Minibinder design against Marinimicrobia shikimate kinase

The starting design was a 68-residue helical minibinder, modelled against a largely helical patch on shikimate kinase from a Marinimicrobia bacterium. All structures and binding effects described here were computed, not measured.

Target sequence: MYSKILKMLIDENIFLIGMMNSGKTTVGKILSKKIKLDFIDTDRQIEEIMSISISDIFDIFGERRFREMESSFFVEKSKEKGIVFSTGGGIILNDLNVNSLKNNGITILLETSIEQLIERIKINNKPLLRNSSNFKKDLSKLWKERKELYYNNADIIINNDNLSPTRTVEEIIKVLNENHKLKY

Starting design: SGLEALEKKLRFIFKFAGDPDAEIYIERVRNAKDEEEQFEVLWEVHQKLGLPISREDLRKHFDNLMRQ

Here is the predicted structure of the unmutated complex.
């Protein structure tokens, strides 16, 4: 057993970053169970603290205030150890969050093509009433604005196009093992 | 403890609502005789700040919070 690498994983977190509907929460839950870490979805925790939905937070407080809530929660919570985080899609927009990613664990980008994101959203958000061309344009714009931040802040990139959540977790574990990040 | 979790929740809510009165409500929950009084303070805070949640749904959040 390579104790130096295993101690580092014990003392650090795993952060899943990526676009909305890239599978961060589902993959994160499965991964955390397999490697025996706790699991946190940052958006769900903010909703629990505020006792209102993210949608209501945006309506009442606005996006800028939500990003402050997000950073306040994430920076503090990421100081704890042994957690798999499913982070909000915009987590990389704030330098305080990025510093926490770099200092407190291993950051994994779940890379999902726009086409796959659209398909996953249609399945998850039924009935779908949106015009898919407008939705694709909005997702493409967000991706273009965020892609460099995702790539620049990821330690590991996992493309999960056409992969099930379970297969995606197997790939994550494979890469973590190859980099001596897991213990038995 | 449940009380510590409730105090953190209140500080978070007031901080981002921009309302300076957090300490008043934190002192009230610290001095509450039971969890029902603590819930009533939390409910009052949500009404004061205009946070849109039913009393029933807030009770569910409160019960989860106190079970941590």
């Amino acid at each position: 057993m390579y104790s130096k690498i295993l101690k580092m994983l014990i003392d650090e977190n795993i952060f899943l970053i990526g676009m909305m509907n890239s599978g961060k929460t589902t993959v994160g839950k499965i991964l955390s169970k397999k490697i025996k870490l706790d699991f946190i979805d940052t958006d769900r925790q903010i909703e629990e603290i505020m006792s209102i939905s993210i949608s209501d937070i945006f309506d009442i407080f606005g996006e800028r205030r939500f990003r402050e809530m997000e950073s306040s929660f994430f920076v503090e919570k990421s100081k704890e150890k042994g957690i798999v985080f499913s982070t909000g899609g915009g987590i990389i927009l704030n330098d305080l969050n990025v510093n926490s990613l770099k200092n407190n664990g291993i950051t994994i980008l779940l890379e999902t093509s726009i086409e796959q994101l659209i398909e996953r959203i249609k399945i998850n958000n039924k009935p779908l009433l949106r015009n898919s061309s407008n939705f694709k344009k909005d997702l493409s714009k967000l991706w273009k604005e965020r892609k460099e931040l995702y790539y620049n802040n990821a330690d590991i990139i996992i493309n999960n196009d056409n992969l099930s959540p379970t297969r995606t977790v197997e790939e994550i574990i494979k890469v973590l093992n190859e980099n001596h990040k897991l213990k038995y | 403890s449940g009380l510590e979790a409730l105090e953190k929740k209140l500080r978070f809510i007031f901080k981002f609502a921009g309302d300076p009165d957090a300490e008043i409500y934190i002192e009230r929950v610290r001095n509450a005789k039971d969890e029902e009084e603590q819930f009533e303070v939390l409910w009052e805070v949500h009404q004061k700040l205009g946070l849109p949640i039913s009393r029933e749904d807030l009770r569910k959040h409160f019960d989860n919070l106190m079970r941590q």

On the binder's first helix, Lys9 hydrogen-bonded to target Ser51 and to the backbone of target Glu48 and Ile49. Binder Phe12 lay against target Ile49, Met50 and Met69, and binder Phe16 against target Arg65, Glu68, Met69 and Ser72. In a binder loop, Leu51 and Pro52 together covered target Ile52, Asp56, Ile60 and Phe61. Binder His46, Ile53 and His61 surrounded target Ser51, with His61 also hydrogen-bonding to target Glu48. Each design was compared with its parent, the best design up to that point.

1. Predicted affinity after I13T was greatly reduced. Ile13, on the binder's first helix, had only grazed target Ile49 and Met50, yet with threonine the complex could not be modelled reliably. A smaller, polar side chain may be a poor neighbor for these hydrophobic residues. The starting design remained the parent.

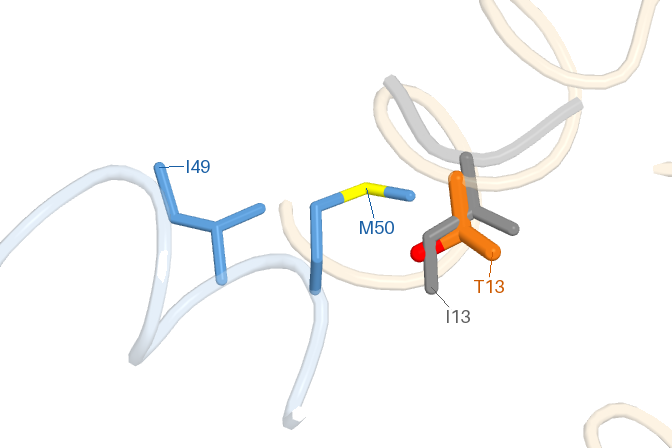
I13T beside target Ile49 and Met50, with the old side chain gray, the new one orange and target residues blue. Here and below, any dashes link polar atoms that lie close in one sampled model; some don't hold up in repeat predictions, and the text doesn't count them.

2. With G18R, predicted binding improved. Gly18, in a binder loop, had made no consistent contact, whereas arginine rested against target Arg65. The added contact surface may have outweighed the repulsion expected between neighboring positive charges. This design became the parent.

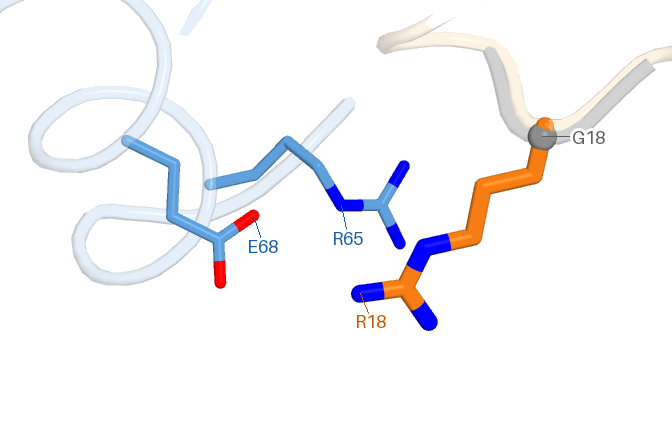
G18R with target Arg65 and Glu68.

3. Introduced together into the parent, R18G, V41I and R59Q severely impaired modelled binding. Back as glycine, binder residue 18 only brushed target Arg65. Positions 41 and 59, on the binder's third and fourth helices, had no stable target contact before or after. Losing the arginine probably contributed, given design 2, but the other substitutions may have too. The parent was kept.

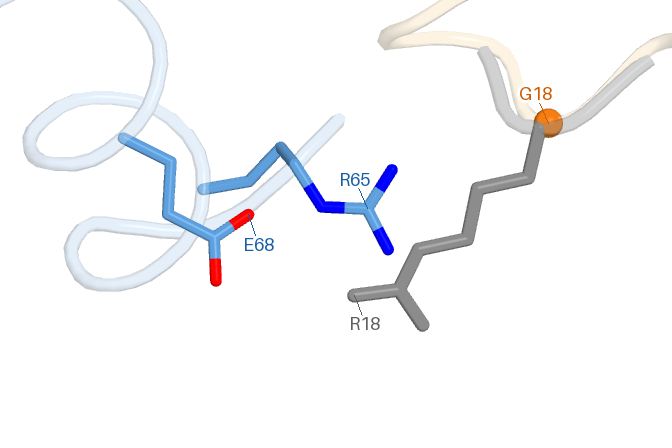
R18G with target Arg65 and Glu68.

4. Predicted affinity after F16H was essentially unchanged. Histidine kept the backbone hydrogen bond to target Arg65 and the packing against target Glu68 and Met69. It stopped packing against Arg65 and hydrogen-bonded to target Ser72, which phenylalanine had simply leaned on. Either ring seemed to suit this partly polar site, and the parent kept Phe16.

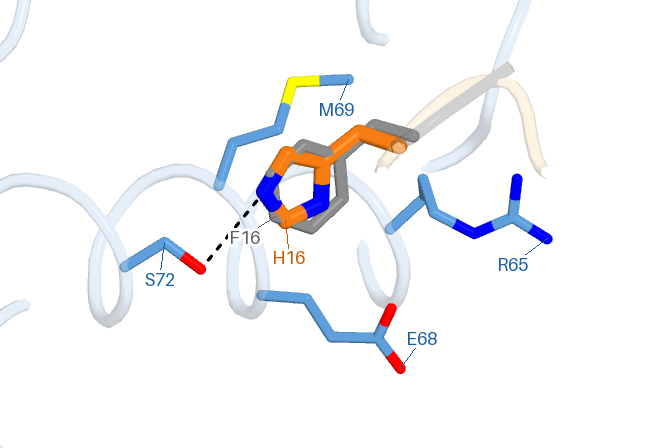
F16H among target Arg65, Glu68, Met69 and Ser72.

5. With A17E and P52Y, predicted binding suffered badly. Binder Ala17 had lightly touched target Phe61 and Arg65, and binder Pro52 had sat against target Ile52, Asp56 and Ile60. The variant had no dependable bound structure. A charge beside Phe61 or a bulky ring replacing the rigid proline could each be responsible. Neither was retained.

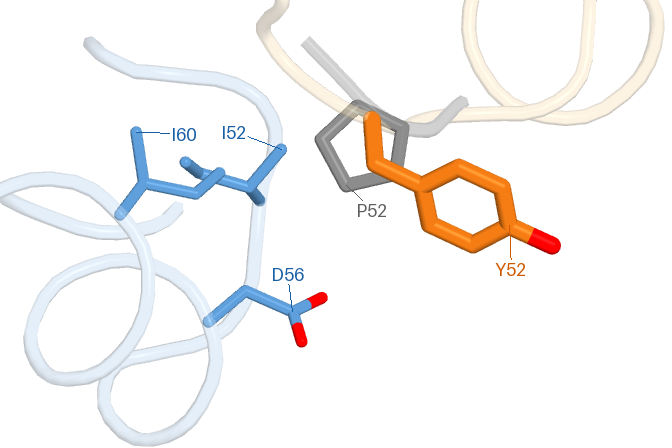
P52Y with target Ile52, Asp56 and Ile60.

6. Swapped into the parent, F12M weakened modelled binding. Methionine still reached target Ile49 but lost Met50 and Met69. Binder Phe16 gained contact with target Ile49 and Met50 while losing its packing on Arg65, and binder Lys15 hydrogen-bonded to target Ser72. Binder Lys9 and Ile13 also lost packing, against target Ile49 and Met50 respectively. A broad ring apparently covered this hydrophobic patch better than a flexible chain, and Phe12 stayed.

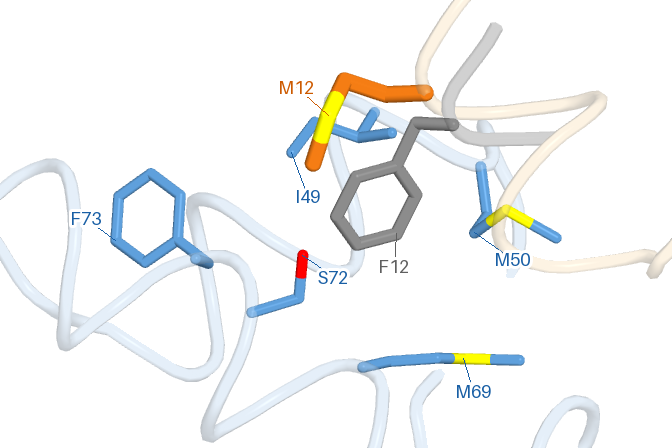
F12M with target Ile49, Met50, Met69, Ser72 and Phe73.

7. Predicted affinity after F16A, L51F and P52L fell sharply. No trustworthy complex emerged. Alanine removed the binder ring that had spanned target Arg65, Glu68, Met69 and Ser72, while the other substitutions altered the binder loop over target Ile52, Ile60 and Phe61. With both regions changed, the loss could not be assigned to one substitution. All were discarded.

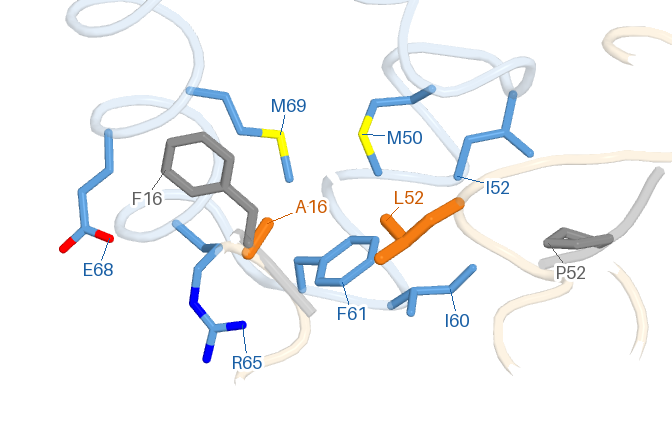
F16A and P52L laid onto the parent's pose, with target Met50, Ile52, Ile60, Phe61, Arg65, Glu68 and Met69.

8. With F16I and A17L, predicted binding was much poorer. Binder Ile16 held on to target Arg65 and Met69 but lost Glu68 and Ser72. Binder Leu17 pressed against target Phe61, and binder Phe12 reached target Ser72. However, binder Ile13, Arg18 and Leu51 stopped packing against target Met50, Arg65 and Ile52, respectively. The pair may have shifted the first helix at its neighbors' expense. The parent was kept.

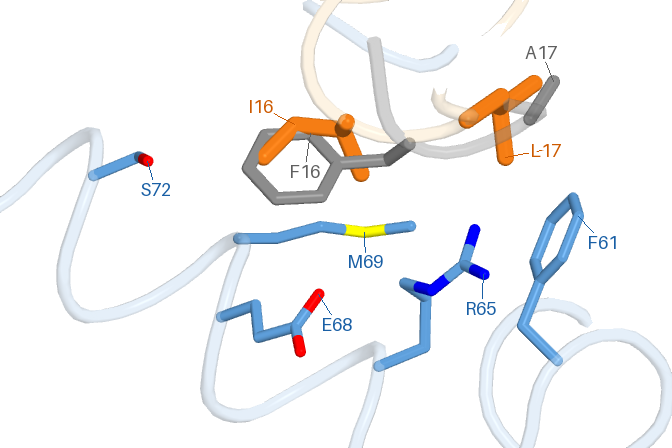
F16I and A17L with target Phe61, Arg65, Glu68, Met69 and Ser72.

9. Placed in the parent, R18E, P52R and I53Y heavily impaired modelled binding. Binder Arg18, Pro52 and Ile53 had contacted target Arg65, the Ile52 region and Ser51, respectively. Although Glu18 and Arg52 might seem to complement target Arg65 and Asp56 in charge, the variant could not be placed with confidence. Disturbed packing may have outweighed any attraction. None was carried forward.

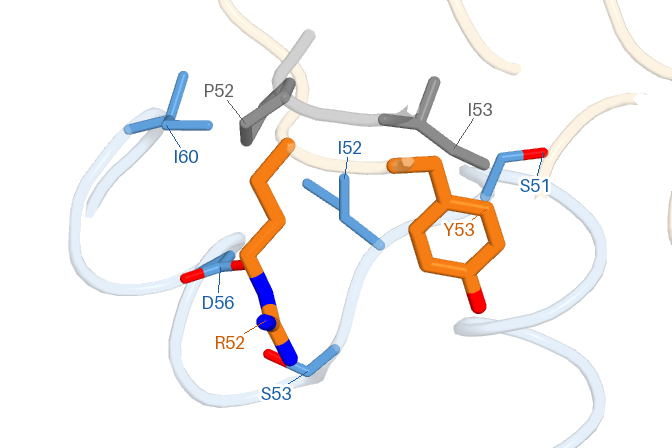
P52R and I53Y with target Ser51, Ile52, Ser53, Asp56 and Ile60.

10. Predicted affinity after F16H, H46F and H61K improved. Binder His16 again hydrogen-bonded to target Ser72. Phe46 on the binder's third helix and Lys61 on its fourth both lay against target Ser51, as the histidines had. Position 61 lost its contacts with target Glu48, and binder Lys9 its packing against target Ile49. Since F16H alone had been neutral, the gain probably involved one or both of the other substitutions, though the contacts did not show how. This design became the parent.

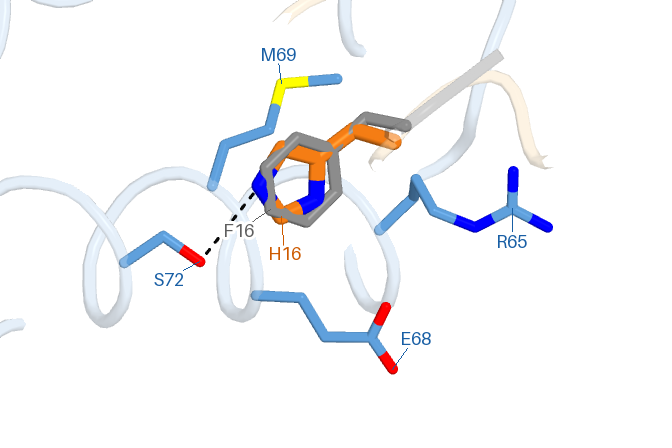
F16H with target Arg65, Glu68, Met69 and Ser72.

11. With K9L and A17V, predicted binding dropped steeply. The bound structure was too uncertain to interpret. Leucine cannot reproduce the side-chain hydrogen bonds of binder Lys9, which had engaged target Glu48, Ile49 and Ser51. That was a plausible cause, but valine could also have crowded binder position 17 near target Phe61 and Arg65. Both were dropped.

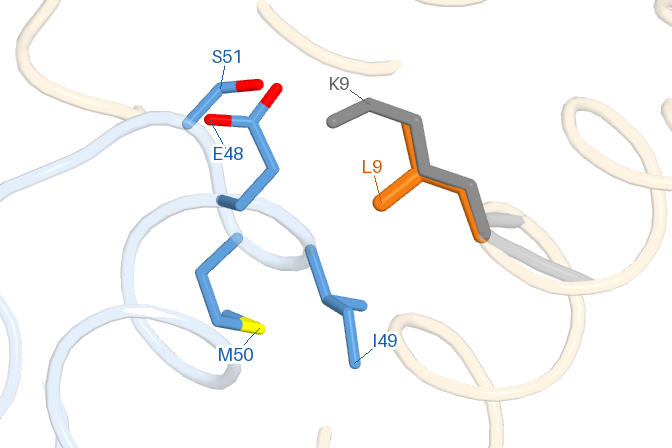
K9L laid onto the parent's pose, with target Glu48, Ile49, Met50 and Ser51.

12. Introduced into the parent, E40D, D57E and N64R did not appreciably alter modelled binding. These positions on the binder's third and fourth helices had no lasting target contact, and afterward only Arg64 skimmed target Glu48. Conservative or peripheral changes apparently mattered little here, and the parent was kept.

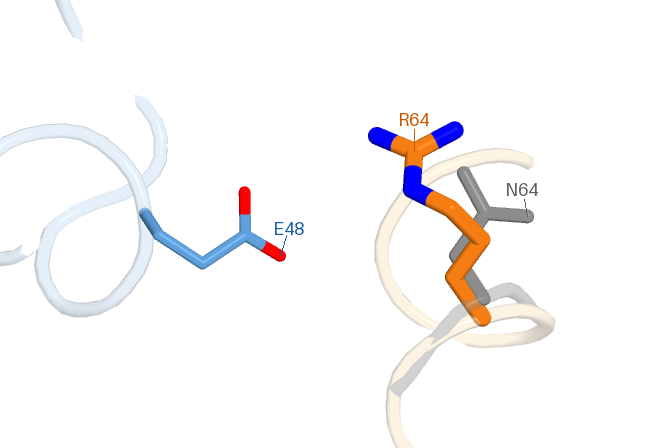
N64R near target Glu48.

13. Predicted affinity after F14L and G50K rose. Position 14, on the binder's first helix, made no regular target contact as either residue, and binder loop position 50 only brushed target Ile60 before and after. The contacts did not explain the gain, and neither substitution was tested alone. This design became the parent.

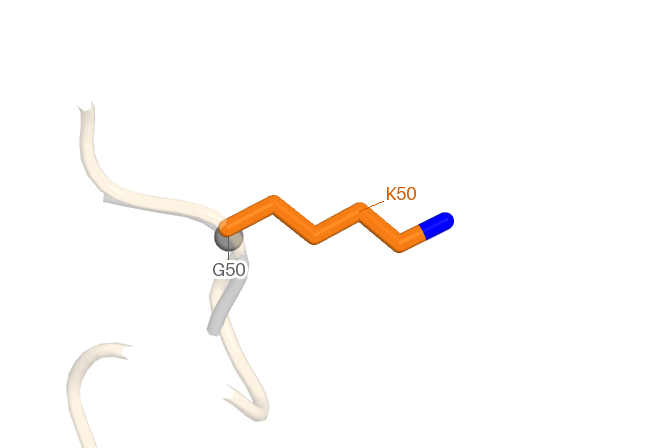
G50K, with no target residue close enough to be drawn.

14. With F46K, predicted binding suffered greatly. Binder Phe46 had rested against target Ser51, and lysine left no credible bound arrangement. Histidine and phenylalanine had both been accommodated here, suggesting that a ring supported this contact or the binder's fold better than a flexible, charged chain. Phe46 stayed.

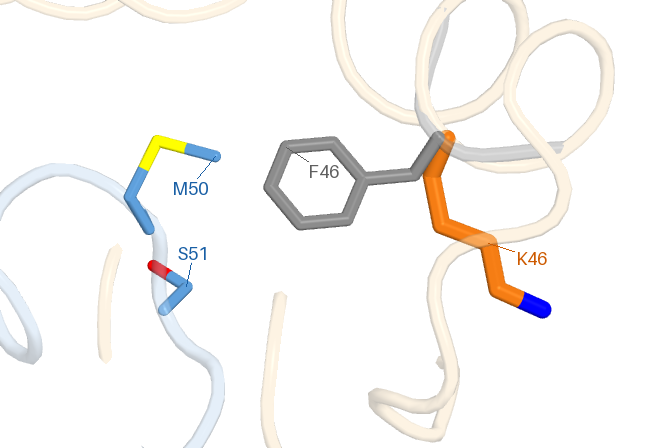
F46K laid onto the parent's pose, with target Met50 and Ser51.

15. Swapped into the parent, L51F left modelled binding about the same. The binder's new ring added target Met50 and Ile60 to leucine's partners, Ile52 and Phe61, and binder Ala17 settled against Phe61. Meanwhile, binder Pro52 lost its packing against target Ile52, as did binder Ile53 against target Ser51. Gains and losses may have cancelled, and Leu51 was retained.

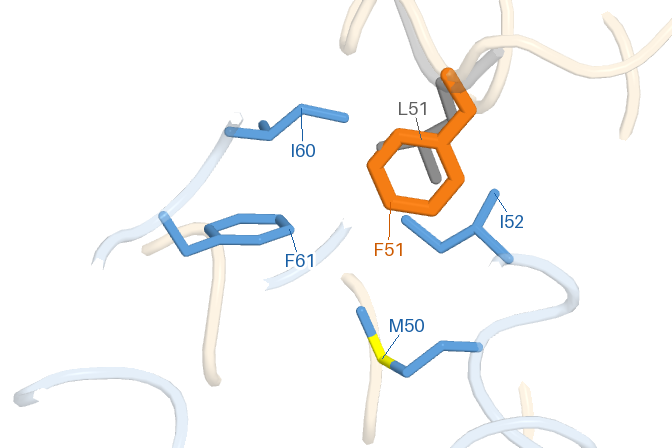
L51F with target Met50, Ile52, Ile60 and Phe61.

Design 13 was the best overall, carrying F14L, F16H, G18R, H46F, G50K and H61K. Its predicted binding was far better than the starting design's, and its interface was modelled with confidence. In that model, binder Arg18 also formed a salt bridge with target Glu68.

Final design: SGLEALEKKLRFILKHARDPDAEIYIERVRNAKDEEEQFEVLWEVFQKLKLPISREDLRKKFDNLMRQ

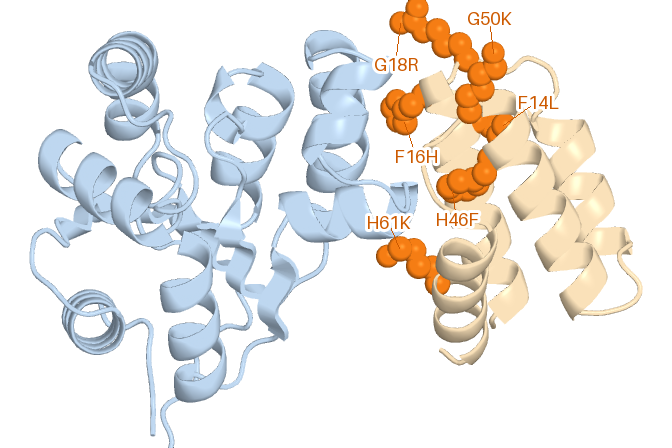
The final complex, with the target pale blue, the binder pale orange and side chains that differ from the start as orange spheres.

Against this target, the predictions favored hydrophobic cover for target Ile49, Met50 and Met69, supplied by an aromatic ring at binder position 12 and isoleucine at 13. Beside it, they favored binder Lys9 as a hydrogen-bond donor to target Glu48, Ile49 and Ser51, either histidine or phenylalanine at binder position 16, and binder Arg18 reaching target Arg65 and Glu68. Target Ile52, Ile60 and Phe61 were best served by leucine or phenylalanine at binder position 51 followed by Pro52. Around target Ser51, the preferred binder had a ring at 46, together with Ile53 and Lys61.

The clearest things to avoid were threonine at binder position 13, lysine at 46 and, less severely, methionine at 12. Every design that enlarged binder Ala17 or replaced binder Lys9, Pro52 or Ile53 was also predicted to bind much more weakly, although each carried other substitutions, so those cautions are less certain.